A small protein binding an uneven surface has to cover greasy side chains without stranding the polar groups between them. The site considered here, on the ubiquitin thioesterase zranb1-B-like protein of Xenia sp. Carnegie-2017, mixed both kinds of chemistry across its helices and loops. All structures and binding effects below are model predictions, and experiments might show otherwise.

The target sequence was: MEIICCLIKTIRLILIKDVTGMYQQRWQLEIERQLEDQNAGTPMDFGVEQWREDWEKTVALATTASFYSLEGIHIFALANVLRRPILVICDNFHRGDCDEPISGVNLGGIYLPLLSDSVDCIKTPLLIRYHQGKFTELVLTENNEGVSLMKLDVLPMILRCLLPEESNYSDRLLREYMNW

The starting design, a 74-residue minibinder, was: NYLRVIMKIPYFVQKQRVEKSLYVFGIYYRVKQNDDGSWTVTFDVEEGELDYVLEFMEESAVNLKKKDIIIERR

Folding the sequences together gives this model.
């Protein structure tokens, strides 16, 4: 995906600097949400040093050599660099002997440029598909009369990388950042 | 000749990275959460592919110790 490759160093620098700790905080909250969503029976004890070590490794994944290993926080950073929403469509992955889809890749969802005021942001989302480690831009090709025919009801509607208070007004965020 | 790989993974982030790595290689796997909160991931891989998969996981910051990986011949 050309846009990710062109901006990967910018994303890395933003995550290294992380002046207010906003990226690290949102990353950790997102991980905690995903753990809860998997209905884990026994809580994991995440020590302060394990969180710090994992964050440093997460930042280090922002390279072209690790392109297939990019995670949701990198997509959130890209949305903020572009001041534009990013919608990621992600396929499930099946386990061998039971053919059940699993949620092993939690990249799919909506990434809003929440670190900028919505009035300073592009409202039309960048659409990308993540499939077997590859990012592909999706282009809307319906008529040229200014009508988007993308049916948002069929897309994953999970907002990613939110602060806890932002979860309380998801509908407002979608309206402000995407005109939904 | 297939090998069975069994990984005991203490942290959720590591488990997600293992799952993503196997997804990239198109390898089917099982995952189960253990009573102590850790995760067991099991998959089969051809003997000639194992080193490539493990190298990719290292590059993807999975960070499992070799003692947490059991390899069995099938």
């Amino acid at each position: 995906m050309e846009i990710i490759c062109c901006l990967i160093k910018t994303i890395r620098l933003i995550l290294i600097k992380d002046v207010t700790g906003m990226y690290q905080q949102r990353w950790q909250l997102e991980i905690e949400r995903q753990l809860e969503d998997q209905n884990a029976g026994t809580p994991m004890d995440f020590g302060v040093e394990q969180w710090r070590e994992d964050w440093e490794k997460t930042v280090a994944l922002a390279t072209t050599a690790s392109f297939y290993s990019l995670e949701g926080i990198h997509i959130f950073a890209l949305a903020n660099v572009l001041r534009r929403p990013i919608l990621v469509i992600c396929d499930n992955f099946h386990r061998g002997d039971c053919d059940e889809p699993i949620s092993g890749v939690n990249l799919g969802g909506i990434y809003l440029p929440l670190l900028s005021d919505s009035v300073d942001c592009i409202k039309t989302p960048l659409l990308i598909r993540y499939h077997q480690g590859k990012f592909t831009e999706l282009v809307l090709t319906e008529n040229n009369e200014g009508v988007s025919l993308m049916k948002l009801d069929v897309l994953p509607m999970i907002l990613r990388c939110l602060l806890p208070e932002e979860s309380n007004y998801s509908d407002r965020l979608l309206r402000e950042y995407m005109n939904w | 000749n297939y090998l069975r790989v069994i990984m005991k993974i203490p942290y959720f982030v590591q488990k997600q990275r293992v799952e993503k790595s196997l997804y990239v290689f198109g390898i089917y796997y099982r995952v189960k959460q253990n009573d102590d909160g850790s995760w067991t991931v099991t998959f089969d891989v051809e003997e000639g592919e194992l080193d490539y998969v493990l190298e990719f996981m290292e590059e993807s910051a999975v960070n499992l110790k070799k003692k947490d990986i059991i390899i069995e011949r099938r």

Each variant was made from the working design, the best found up to that point, and compared with it.

## Variant 1: positions 12 and 13

The mutations were F to L at position 12 and V to N at position 13. Benchmarked against the working design, the variant ranked lower for predicted binding. In the binder's first helix, F12 had rested against target I31, Q34, L35, Q38 and F46, and V13 against I31 and D54. The variant could not be placed reliably on the target. A smaller side chain beside a polar one probably covered this greasy patch poorly, though the two effects could not be separated. Both were discarded.

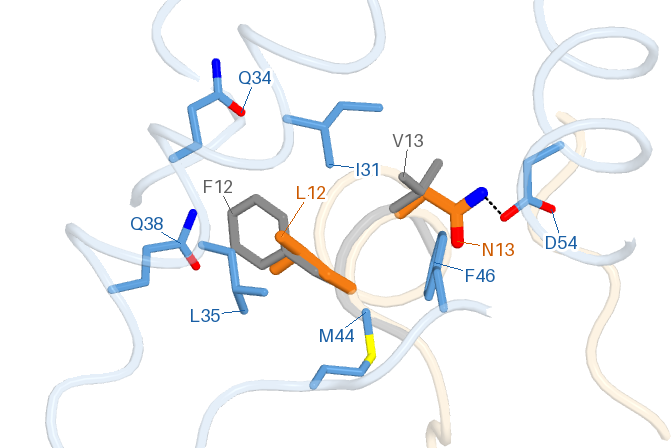
F to L at position 12 and V to N at position 13 near target I31, L35, F46 and D54, with old side chains gray, new ones orange and target residues blue. These views use one predicted model apiece and draw its polar contacts as dashes; the discussion ignores those that don't recur across predictions.

## Variant 2: position 12

With F to H at position 12 alone, the binder was expected to bind worse. Again no dependable pose emerged. Histidine keeps a flat ring but is smaller and more polar, which suggested that target I31, L35 and F46 called for a large nonpolar partner. F12 stayed.

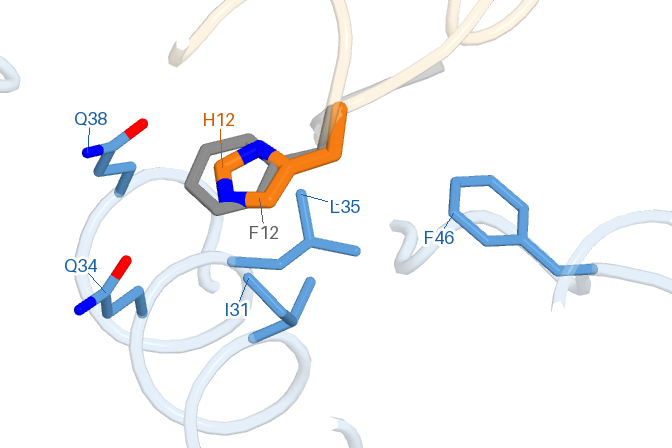
F to H at position 12, beside target I31, Q34, L35, Q38 and F46.

## Variant 3: position 30

R to K at position 30 was neutral for predicted binding. From the binder's second strand, arginine had formed a salt bridge with target D97, whereas lysine found no lasting partner. The bridge apparently contributed little, as is common for ion pairs exposed to water. R30 was retained.

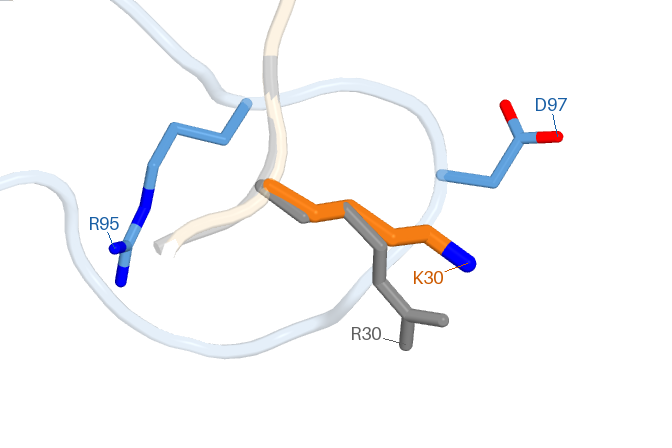
R to K at position 30, near target R95 and D97.

## Variant 4: positions 20 and 23

The variant with K to Y at position 20 and Y to T at position 23 ranked far lower for predicted binding. In the binder's first helix, K20 had hydrogen-bonded to the backbone of target L70. Binder Y23 had lain against target F93, V105, Y130 and Q132, also bonding to the Q132 backbone. The variant had no reliable pose, so neither mutation could be singled out, and both were dropped.

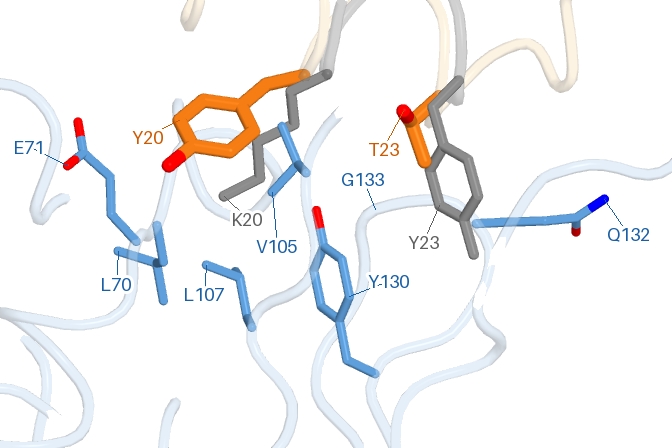
K to Y at position 20 and Y to T at position 23, near target L70, V105, Y130 and Q132.

## Variant 5: positions 17 and 28

After R to L at position 17 and Y to R at position 28, the model expected weaker binding. The binder's helical R17 had made a hydrogen bond to target T58 and a salt bridge with E71; leucine, capable of neither, leaned on L61 and S69. In a binder loop, Y28 had covered target H94, R95 and G96, while arginine only grazed D97 and D99.

The pose shifted, bringing binder P10 and Y11 into new hydrogen bonds but drawing F12 away from target Q34 and Q38. Losing the polar anchor at position 17 was a plausible, unproven cause. Neither mutation was kept.

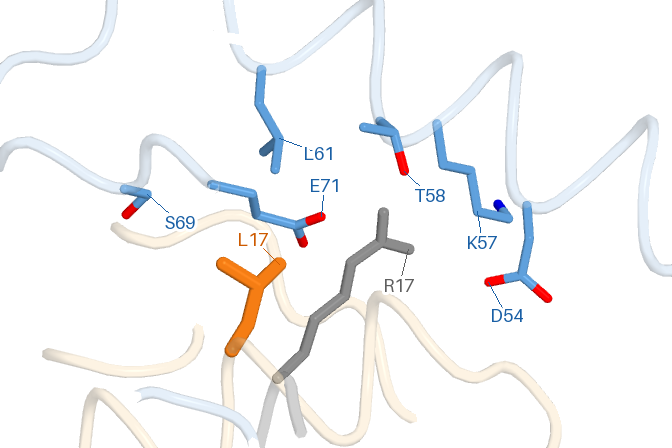
R to L at position 17, among target T58, L61, S69 and E71.

## Variant 6: position 28

Y to D at position 28 was predicted to be neutral for binding. Aspartate gave up the tyrosine's contacts with target H94, R95 and G96 and made no stable replacements. The ring thus seemed dispensable, pointing indirectly toward position 17 in the previous variant. The working design was unchanged.

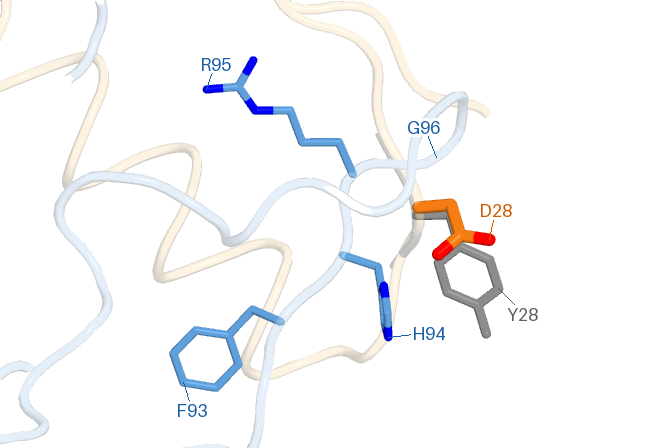
Y to D at position 28, beside target F93, H94, R95 and G96.

## Variant 7: position 16

Compared with the working design, Q to V at position 16 ranked lower for computed binding. Glutamine had reached from the binder's first helix to hydrogen-bond with target Q34. Valine made no persistent contact, and binder V13 lost touch with target D54. Short and branched near the backbone, valine may have lacked the reach, and it also suits helices poorly. It was not adopted.

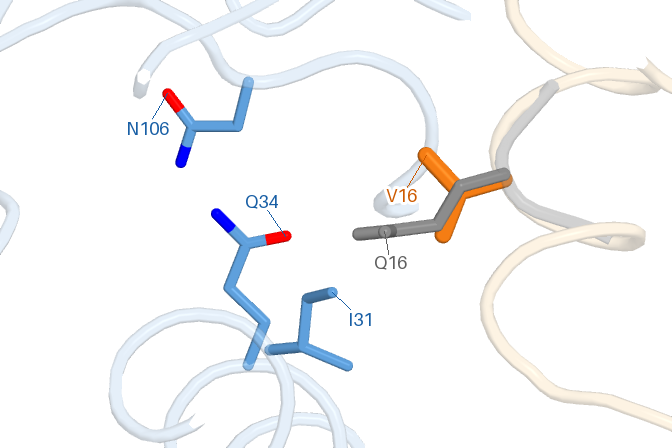
Q to V at position 16, near target I31, Q34 and N106.

## Variant 8: position 23

With Y to F at position 23, binding was expected to worsen. Removing the hydroxyl removed the hydrogen bond to the target Q132 backbone, and the ring kept only V105 among its former partners. Binder V13 also parted from target D54. A polar tip appeared to help seat this side chain, and tyrosine stayed.

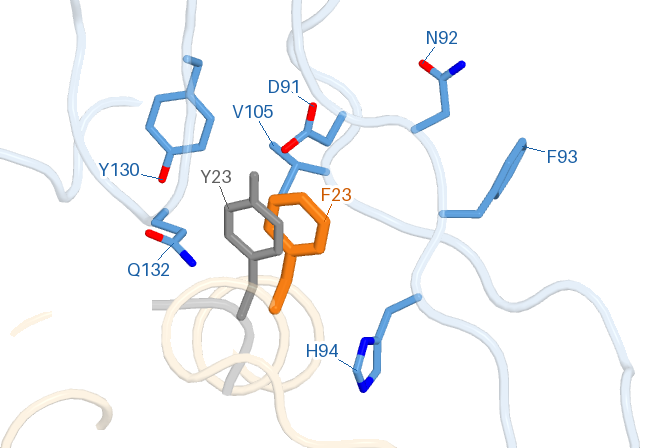
Y to F at position 23, among target F93, V105, Y130 and Q132.

## Variant 9: position 19

E to Y at position 19 was unfavorable for predicted binding. The binder's helical glutamate had sat against target G104, but tyrosine merely brushed E100 and V105. Binder V13, Q16 and Y23 lost contacts with target D54, Q34 and Y130, respectively. The bulky ring may have disturbed the seating of the helix, and it was set aside.

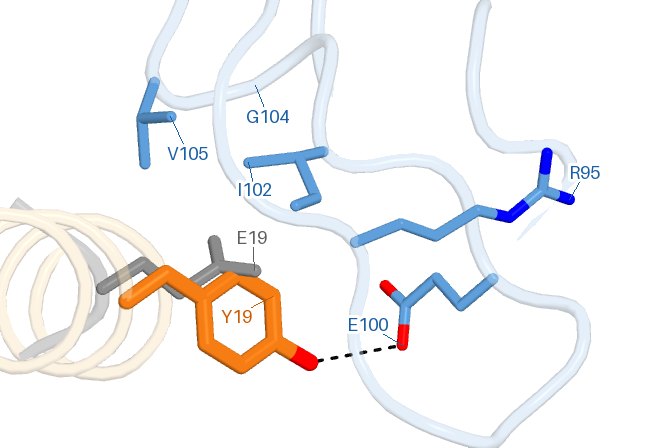
E to Y at position 19, near target E100, G104 and V105.

## Variant 10: position 16

Against the working design, Q to L at position 16 ranked higher for predicted binding. Leucine surrendered the hydrogen bond to target Q34 and only lightly touched I31, Q34 and Q38. Binder R17 gained a hydrogen bond to the target D54 backbone and binder N63 one to target K57, while binder E19 left target G104.

Since both valine and leucine lost the Q34 bond, that loss could not explain their opposite outcomes. Leucine's longer reach and stronger preference for helices may have settled the binder better. This variant became the working design.

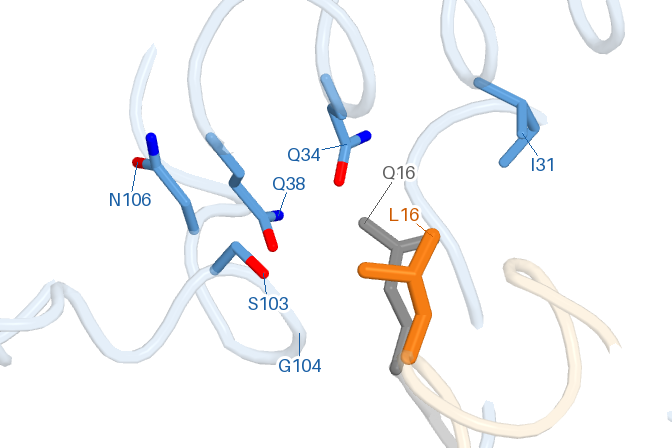
Q to L at position 16, near target I31, Q34 and Q38.

## Variant 11: position 23

With Y to E at position 23, the binder was expected to bind better. Glutamate relinquished target Y130, H131 and Q132, but stayed against F93 and V105 and hydrogen-bonded to S103. Binder K20 and V24 engaged target Y68, although binder S60 lost its bond to target S69.

Like tyrosine, and unlike phenylalanine or the short threonine, glutamate carries a polar group far from the backbone. That feature seemed to matter more than a ring. The mutation joined L16 in the working design.

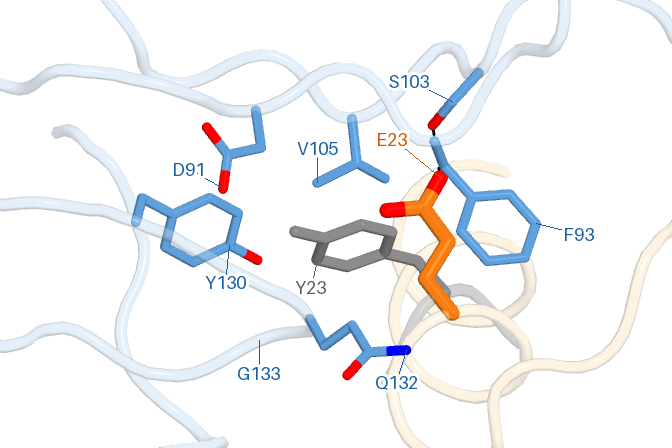
Y to E at position 23, among target F93, S103, V105 and Q132.

## Variant 12: positions 15 and 28

K to E at position 15 with Y to F at position 28 was unfavorable for computed binding. The binder's helical K15 had hydrogen-bonded to target Q38, whereas glutamate held no regular contact. The ring at position 28 stayed on target F93 and traded R95 for G96. Binder W39 gained target A40, and binder K20 lost its bond to target Y68. The charge reversal may have been costly on this acid-rich target, but it was not tested alone. Both mutations were dropped.

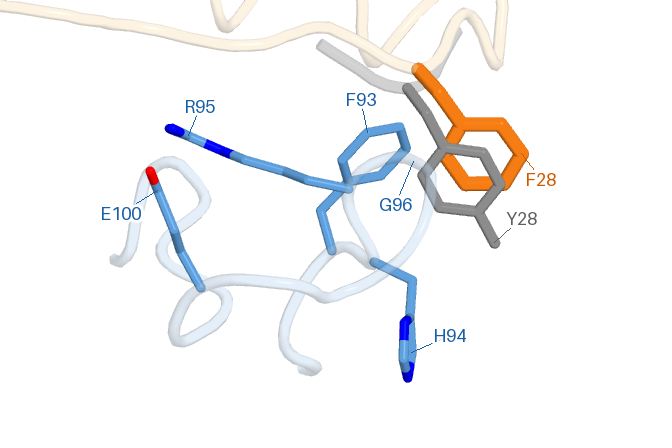
Y to F at position 28, near target F93, R95 and G96.

## Variant 13: positions 11 and 15

The variant with Y to N at position 11 and K to A at position 15 ranked higher for predicted binding. In the loop before the binder's first helix, asparagine kept tyrosine's contact with target F46 but not Q50. Alanine left target Q38, which bonded to binder E19 instead. Binder F12 gained target M44, and binder V13 exchanged target I31 for F46. Binder R17 lost its bridge to target E71, and K20 its bond to target Y68.

Smaller side chains may have let the helix settle differently into the greasy patch. Neither mutation could claim the credit alone, and both were carried forward.

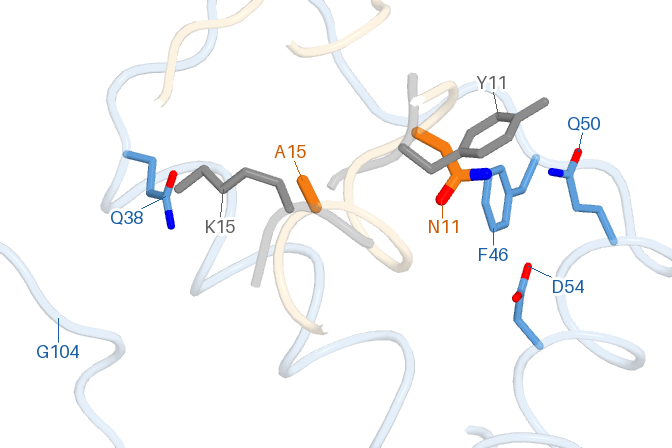
Y to N at position 11 and K to A at position 15, near target Q38, F46 and Q50.

## Variant 14: position 33

With Q to E at position 33, weaker binding was expected. From the binder's second strand, both side chains touched target T42 and bonded to the G41 and T42 backbone. Glutamate added contact with A40 and a further bond to T42. Binder Q14 gained a bond to target D54, while binder F12 lost target I31. The added contacts did not explain the decline, although shielding a charge from water may have cost more than they repaid. Q33 stayed.

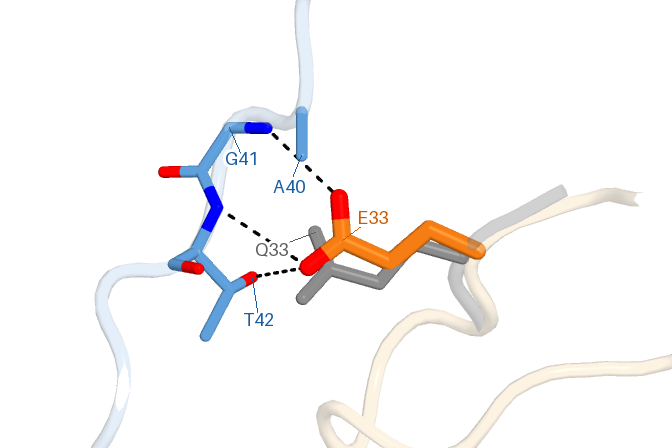
Q to E at position 33, beside target A40, G41 and T42.

## Variant 15: positions 13 and 19

V to I at position 13 with E to K at position 19 was neutral for predicted binding. Isoleucine kept valine's contacts with target W27, F46 and D54 and added M44 and W51. Lysine remained on target V105 but lost glutamate's bond to Q38. Gain and loss may have cancelled, or both may have been minor. Neither mutation was adopted.

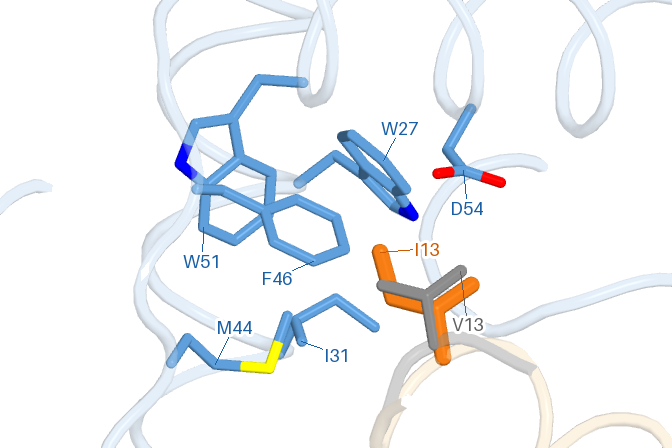
V to I at position 13, among target W27, M44, F46, W51 and D54.

## What the site asked of a binder

The best design was variant 13, which carried N11, A15, L16 and E23. It ranked far above the start for predicted binding, with a confidently modelled interface.

Its sequence was: NYLRVIMKIPNFVQALRVEKSLEVFGIYYRVKQNDDGSWTVTFDVEEGELDYVLEFMEESAVNLKKKDIIIERR

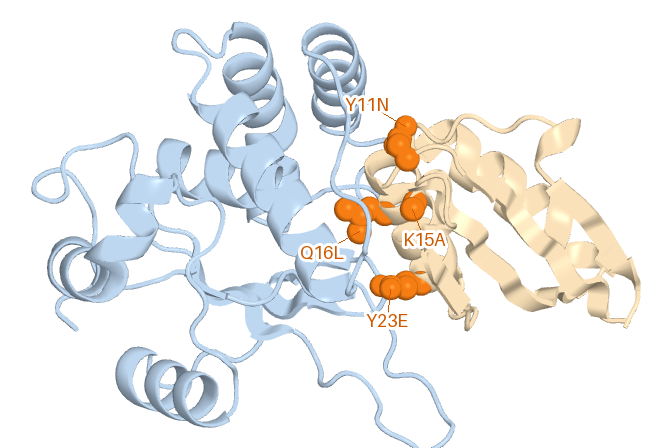
The final complex, with the target pale blue, the binder pale orange and side chains that differ from the start as orange spheres.

The predictions favored an interface carried by the binder's first helix. Its nonpolar core was phenylalanine at position 12, against target I31, L35 and M44, and a small aliphatic residue at 13, against target W27 and F46. Leucine at 16 finally rested on target V105, and smaller residues at 11 and 15 were favored as a pair.

Polar side chains surrounded this core in the final model. Binder R17 engaged target D54 and T58, E19 bonded to target Q38, and K20 to the target L70 backbone. Position 23 suited a long side chain with a polar tip, ultimately bonded to the target V105 backbone, and position 33 a neutral amide against the target G41 and T42 backbone. Binder positions 28 and 30 appeared to matter little.

The predictions argued against histidine at 12, valine at 16, tyrosine at 19, phenylalanine at 23 and glutamate at 33. Paired mutations also cast doubt on asparagine at 13, glutamate at 15, leucine at 17 and especially tyrosine at 20 with threonine at 23.